The target is a nucleotidyltransferase family protein from Chloroflexota.

Target sequence: MDESSAPLLAEIAQQLSSAEIPWGIFAGAAIYAYGVVRPVTDVDILISSDSGGRAAICLPQAKPELDEAGQVAMLALPGFEIIAGLTRTIKMEMDGAMRARLVPQQLWGVEVRLLSVEDNLVFKVIMGRGPEVGKRDWADAAELLACGETLDWDYLHGRLRNCALGRADDLFVRLQQMAGE

Starting minibinder sequence: SSEERRRRLAALQRRAEQFLDQYQAIYRQLRRQDGEDEDDDGDGGLSREEARERLDELSREFMSILVEMAELQQ

Predicted complex (target, then binder):
Amino acid sequence: MDESSAPLLAEIAQQLSSAEIPWGIFAGAAIYAYGVVRPVTDVDILISSDSGGRAAICLPQAKPELDEAGQVAMLALPGFEIIAGLTRTIKMEMDGAMRARLVPQQLWGVEVRLLSVEDNLVFKVIMGRGPEVGKRDWADAAELLACGETLDWDYLHGRLRNCALGRADDLFVRLQQMAGE
Amino acid sequence: SSEERRRRLAALQRRAEQFLDQYQAIYRQLRRQDGEDEDDDGDGGLSREEARERLDELSREFMSILVEMAELQQ
Repeated sequence: MDESSAPLLAEIAQQLSSAEIPWGIFAGAAIYAYGVVRPVTDVDILISSDSGGRAAICLPQAKPELDEAGQVAMLALPGFEIIAGLTRTIKMEMDGAMRARLVPQQLWGVEVRLLSVEDNLVFKVIMGRGPEVGKRDWADAAELLACGETLDWDYLHGRLRNCALGRADDLFVRLQQMAGE
Repeated sequence: SSEERRRRLAALQRRAEQFLDQYQAIYRQLRRQDGEDEDDDGDGGLSREEARERLDELSREFMSILVEMAELQQ
């Protein structure tokens, strides 16, 4: 994916922002936007878990997917996934702390919001997927650490404890070791 | 016409918002009732079975509206 996706990205960004839906790009596309040289195969957008229906209304061209409770859990567009909370997989929510840490950035000339480096690191290390499933989660984490952002380690640890259950401390120590902390 | 299509889309969006508001109100009621003691909310309180049935109806109506909106975009 490249600059040819900019018109659809701009439409998504405008509609979500106009509807006052908290949103941020995360995963591979966000890591690329932070300056990591890597291919972008899709753009993943996180919105609050209670905003899926509102997003579906303002993006009528998107294909909605419902959860078991009948709420809109995801919207699909060509090359884009809009996910209403990661609470069913890794208990990661677009809460007040995450919203306050959204990073304004540009992607293909479009003004966007990124999940923080801390939130992306938490996502990547909890998922921890490797090349055997077509992913590079730990390599992405290493690249994010190398990009030189000052991290809030207390916040990152707290997010891990909320999201990773009993693995949080081991993942945290591994991240600190990778960062030379 | 282009303007007629836009007006119709806006009408469908308002209908979808109304169903979503009703859905969320019932969903919040069920979450409160998950505190075990099922029923002291009294007024407007659906039984758990009635609330689940109503949520299913609202979800189907909402999806029907979304499908119709998507057809207008083609």

Every structure here is predicted, and every statement about binding is inferred from those predictions rather than measured.

The first mutant of the binder is Y23->W + D56->K. Y23, on helix 1, lies against target Q71 and hydrogen-bonds to the backbone of target A69, while D56, on helix 2, has no lasting contact. The mutant is predicted to bind more tightly and becomes the parent sequence. W23 gives up the hydrogen bond but covers target G70 as well as Q71, and K56 stays out of the interface. The broader ring probably suits the exposed backbone at a glycine, although neither swap is tested alone.

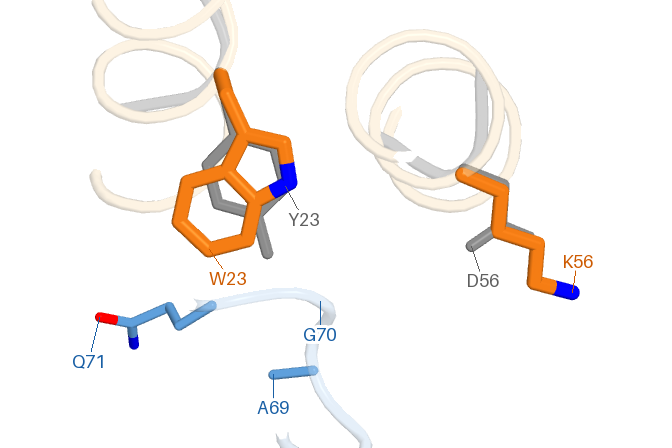
Y23->W + D56->K is shown with target A69, G70 and Q71, with old side chains in gray, new ones in orange and target residues in blue. Dashes in these pictures mark polar contacts in a single prediction; a bond that most other predictions lack is treated as absent in the text.

In W23->Y + Y27->S + M63->L + M69->I, both helices change. On helix 1, W23 covers target G70 and Q71, and Y27 grazes A69; on helix 2, M63 meets target P64 and L66, and M69 spans I57 and P60. Predicted binding is much weaker. Y23 hydrogen-bonds to the target backbone and L63 keeps the methionine's partners, but S27 makes no steady contact and I69 loses target I57. Other contacts rearrange too, and the added hydrogen bonds apparently fail to make up for lost packing.

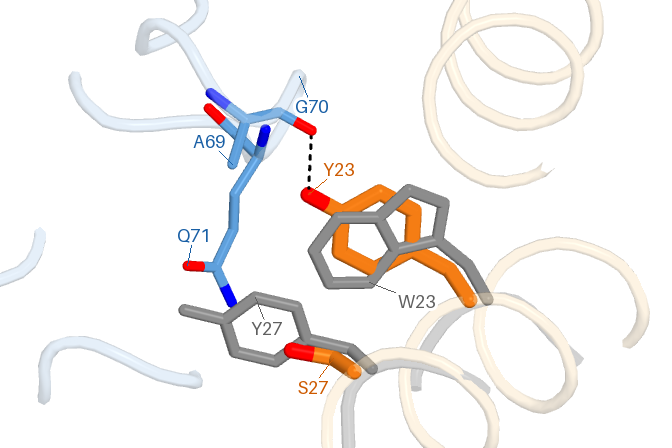
W23->Y and Y27->S appear beside target A69, G70 and Q71.

L20->S replaces a helix 1 leucine that rests on G53 and R54 in a target helix. The swap is predicted to be strongly deleterious, and the binder can no longer be placed reliably. Small, polar serine probably cannot cover the shallow surface that leucine fits.

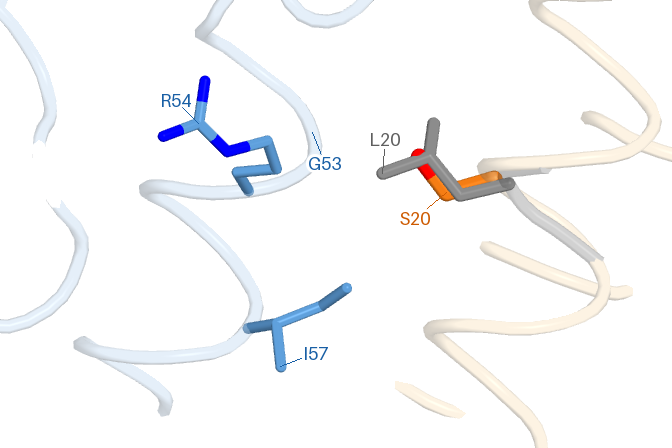
L20->S is shown with target G53, R54 and I57.

A16->D + F62->V alters A16 on helix 1, which touches target I57, and F62 on helix 2, which touches target G53 and I57. This mutant is predicted to bind far more weakly, with no dependable binding geometry. A charge beside the hydrophobic I57 and the loss of an aromatic ring could each be responsible.

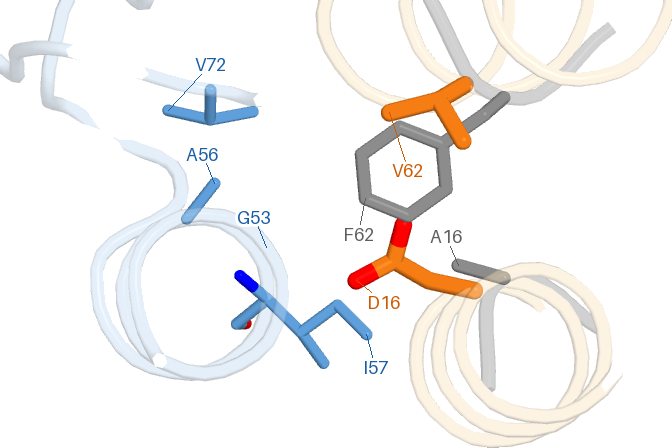
A16->D + F62->V is laid onto the parent's pose, with target G53, A56, I57 and V72.

The next mutant is E17->W + S59->L. E17, on helix 1, leans on target I57, and S59, on helix 2, hydrogen-bonds to the backbone of target G70. The prediction is for much weaker binding. No clear pose emerges, but leucine has no hydroxyl to keep that bond, and tryptophan may crowd the target helix.

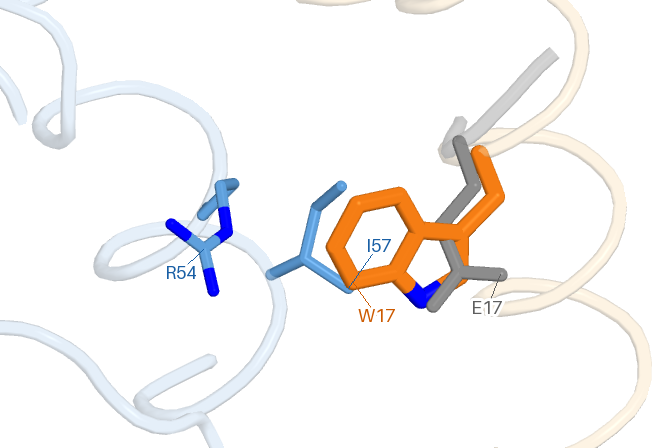
E17->W is drawn next to target R54 and I57.

M63->Q + L66->M changes neighbors on one face of helix 2. Binder M63 contacts target P64 and L66, while the binder's own L66 sits against target A56 and P64. Together the swaps are predicted to be highly deleterious, leaving the binder's placement uncertain. Glutamine brings a polar amide to a nonpolar patch, and flexible methionine may fit less snugly than leucine.

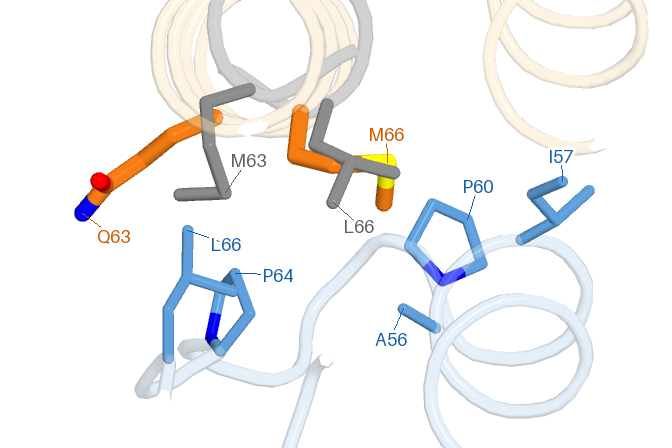
M63->Q + L66->M is shown among target A56, I57, P60, P64 and L66.

L20->I + F62->E + M69->I + A70->N replaces L20, F62 and M69, which between them cover target G53, R54, I57 and P60, along with A70, a helix 2 residue that just reaches P60. Binding is predicted to be far weaker, and no trustworthy complex results. A carboxylate in place of the F62 ring is a plausible cause, though the other swaps may contribute.

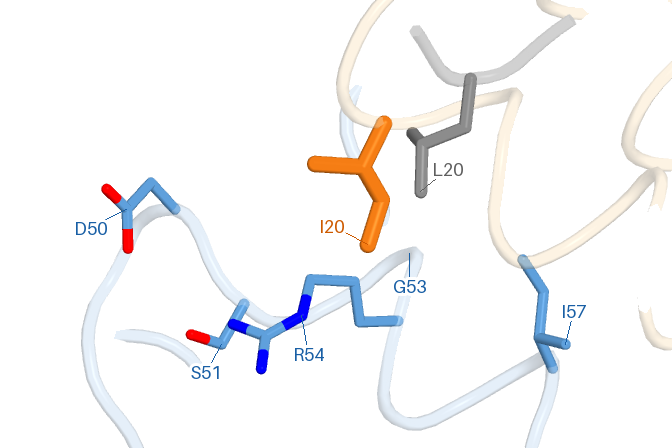
L20->I is overlaid on the parent's pose, with target D50, S51, G53, R54 and I57.

S59->V changes only the serine that hydrogen-bonds to the backbone of target G70. The mutant is predicted to bind more weakly. Valine still touches G70 but cannot form the bond, and binder L66 loses contact with target P64. As the earlier leucine mutant also suggests, nonpolar contact seems a poor substitute for the hydroxyl here.

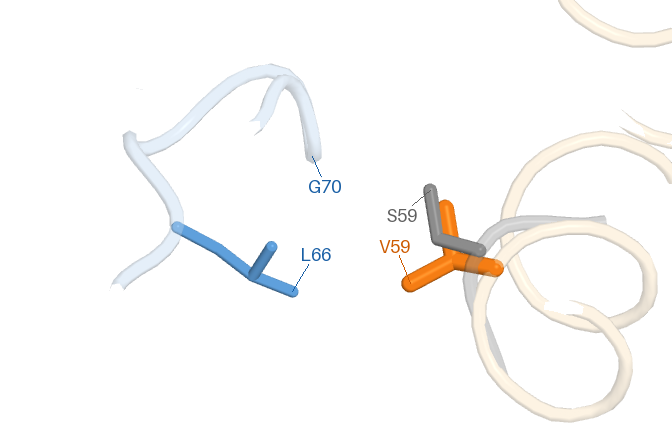
S59->V appears with target L66 and G70.

In Y27->K + F62->G, the outgoing rings are Y27, which brushes target A69, and F62, which lies over target G53 and I57. The pair is predicted to be strongly deleterious and yields no reliable pose. Glycine removes the packing side chain and tends to destabilize helices. That explanation agrees with the other F62 mutants, though none changes this position alone.

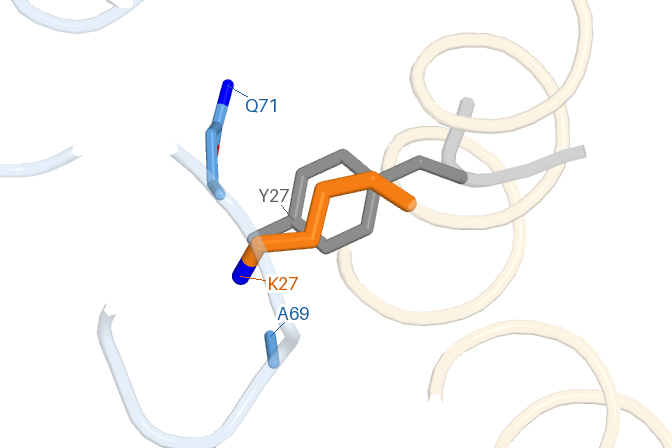
Y27->K is shown beside target A69 and Q71.

Q13->M + E17->L + Y27->F + A70->L makes the binder's surface more hydrophobic. Q13 and E17 on helix 1 both touch target I57, while Y27 and A70 have glancing contacts with target A69 and P60, respectively. Much weaker binding is predicted. Without a credible pose, the contacts cannot say why, but extra hydrophobicity is evidently not sufficient.

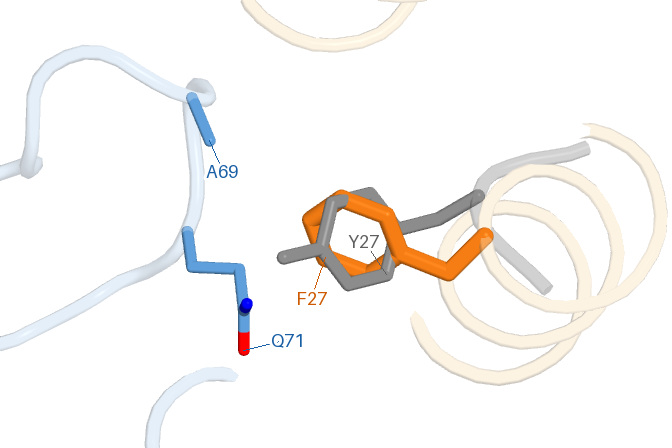
Y27->F is placed on the parent's pose, with target A69 and Q71.

Q13->Y + L20->E concerns helix 1, where Q13 meets target I57 and L20 meets target G53 and R54. This combination is predicted to bind far more weakly. The binder shifts, with Y13 hardly reaching I57 and E20 retaining only G53. Although glutamate could in principle pair with target R54, position 20 seems better served by leucine's nonpolar shape.

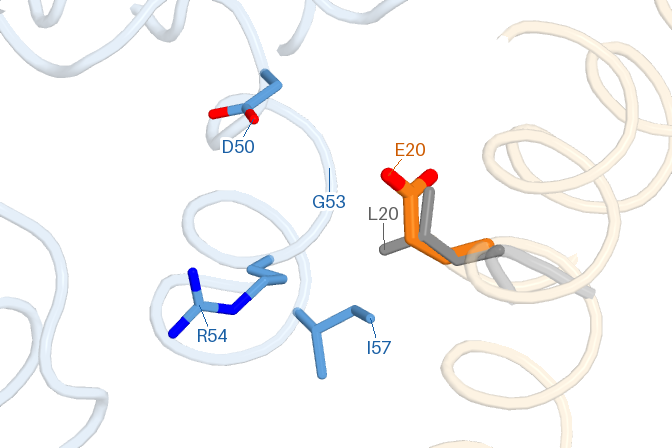
L20->E is drawn with target D50, G53, R54 and I57.

A70->M lengthens a side chain near the end of helix 2 that only skims target P60. The swap is predicted to be beneficial and joins the parent sequence. M70 lies along target A62 and K63, its backbone hydrogen-bonds to that of P60, and binder Q73 gains contact with target Q61. The longer side chain probably reaches surface that alanine leaves uncovered. Asparagine and leucine appeared here only alongside other swaps, so their own effects are unknown.

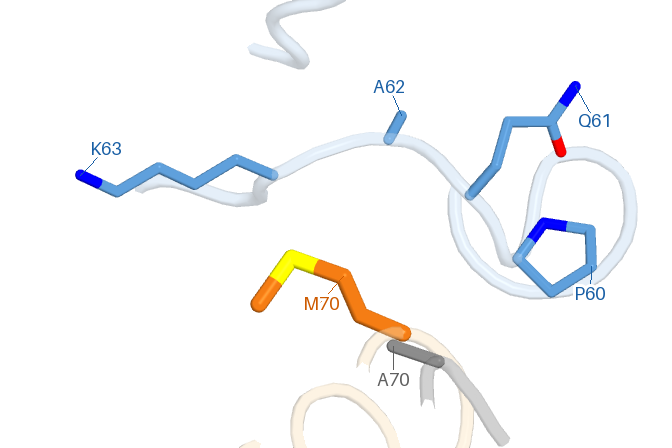
A70->M is shown against target P60, Q61, A62 and K63.

W23->F + D43->E + M63->Y + M70->Y follows. W23 covers target G70 and Q71, M63 contacts target P64 and L66, and M70 engages target P60, A62 and K63; D43, in the binder's loop, has no steady partner. Tighter binding is predicted, and all four swaps pass into the parent sequence. F23 and Y63 keep their predecessors' contacts, E43 remains unengaged, and Y70 adds target Q61 while preserving the earlier packing and backbone bond. Broader coverage by the tyrosine ring may help, but the gain cannot be assigned to one swap.

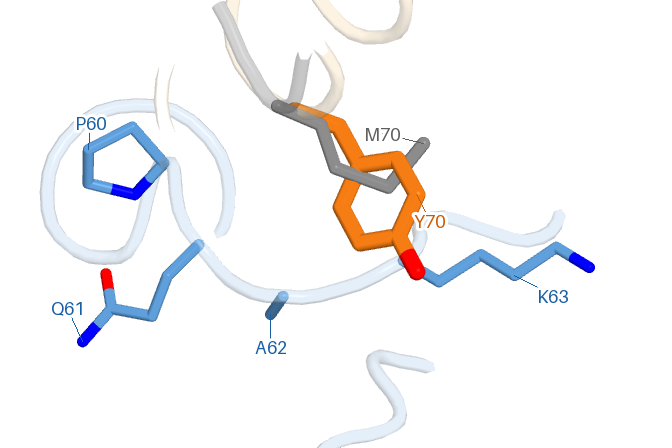
M70->Y appears with target P60, Q61, A62 and K63.

F23->Q + L66->Y replaces the ring over target G70 and Q71 and the leucine against target A56 and P64. The predicted effect is severely deleterious. Q23 makes only faint contact with target Q71. Y66 additionally reaches target V72, yet binder S59 loses its hydrogen bond and F62 comes away from target G53 and I57. The larger residue at 66 may be propping helix 2 off the surface.

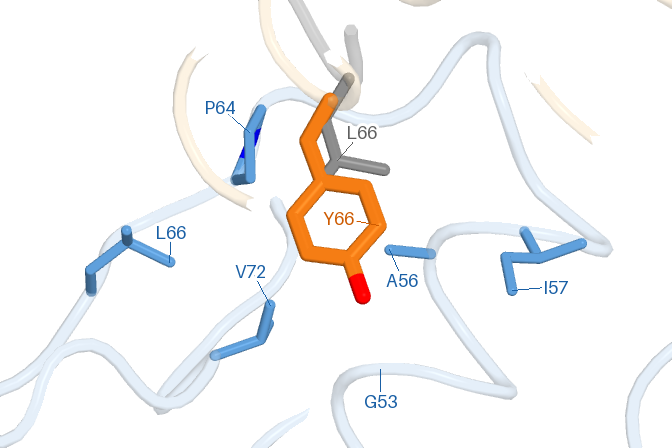
L66->Y is shown among target G53, A56, I57, P64, L66 and V72.

L66->F changes that same binder leucine, the partner of target A56 and P64, on its own. The mutant is predicted to bind much more weakly and has no well-defined pose. Since phenylalanine is also hydrophobic, size or shape is the likely problem, consistent with the methionine and tyrosine mutants.

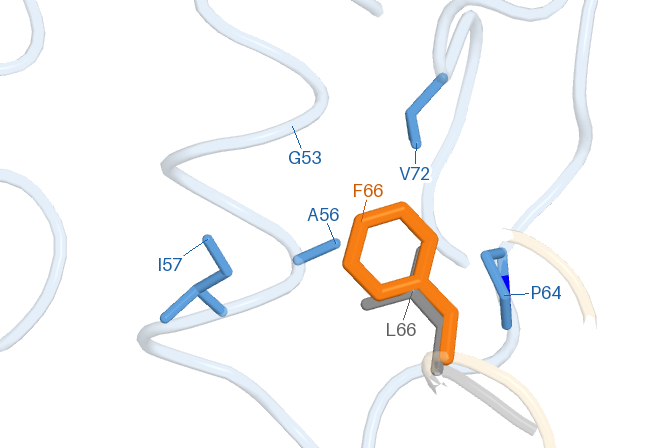
L66->F is drawn with target G53, A56, I57, P64 and V72.

In E4->A + Q13->R + Y63->L + I65->V, Q13 starts out touching target I57 and hydrogen-bonding to its backbone, and Y63 rests on target P64 and L66. E4 on helix 1 and I65 on helix 2 have no persistent contacts. Predicted binding weakens, so the parent sequence is kept. R13 still touches I57 but lacks the bond, and L63 loses P64. Binder S59 and Y70 also lose their hydrogen bonds, and M69 leaves target I57, suggesting a general loosening with no single identifiable cause.

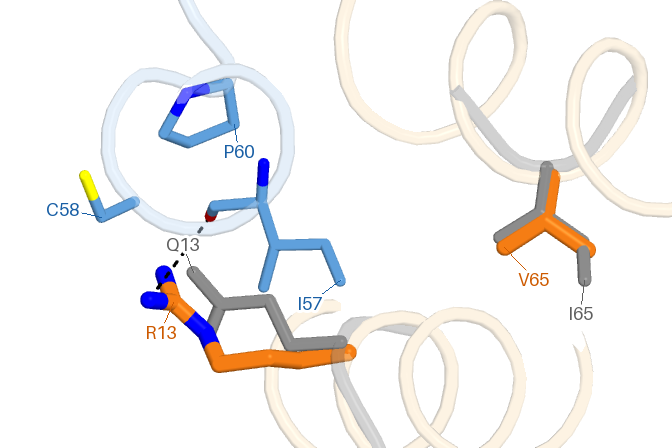
Q13->R and I65->V are shown with target I57, C58 and P60.

The best design overall carries Y23->F + D43->E + D56->K + M63->Y + A70->Y. It has a confidently modelled interface and is predicted to bind far more tightly than the starting design.

Final sequence: SSEERRRRLAALQRRAEQFLDQFQAIYRQLRRQDGEDEDDDGEGGLSREEARERLKELSREFYSILVEMYELQQ

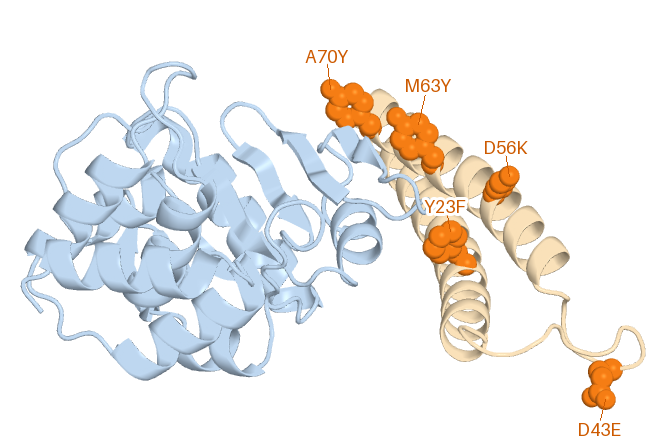
The final complex is shown with the target in pale blue, the binder in pale orange and the side chains that differ from the start as orange spheres.

The predictions favor a binder with a closely fitted nonpolar center: L20 on target G53 and R54, F62 on target G53 and I57, and L66 on target A56 and P64. Single swaps support leucine at 20 and 66, while the evidence for F62 comes from combined mutants. Binder L9, Q13, A16, E17, M69 and Q73 complete the cover around target I57, P60 and Q61, and a small hydrogen-bonding serine at 59 suits the backbone of target G70.

Around that center, the predictions favor broad side chains: phenylalanine or tryptophan at 23 over target G70 and Q71, tyrosine or methionine at 63 over target P64 and L66, and tyrosine or methionine at 70 along target A62 and K63. Of these, only methionine at 70 shows a predicted gain in isolation. The changes to avoid in the binder are small or charged residues at 20 and 62, aromatic rings at 66, and nonpolar replacements for S59.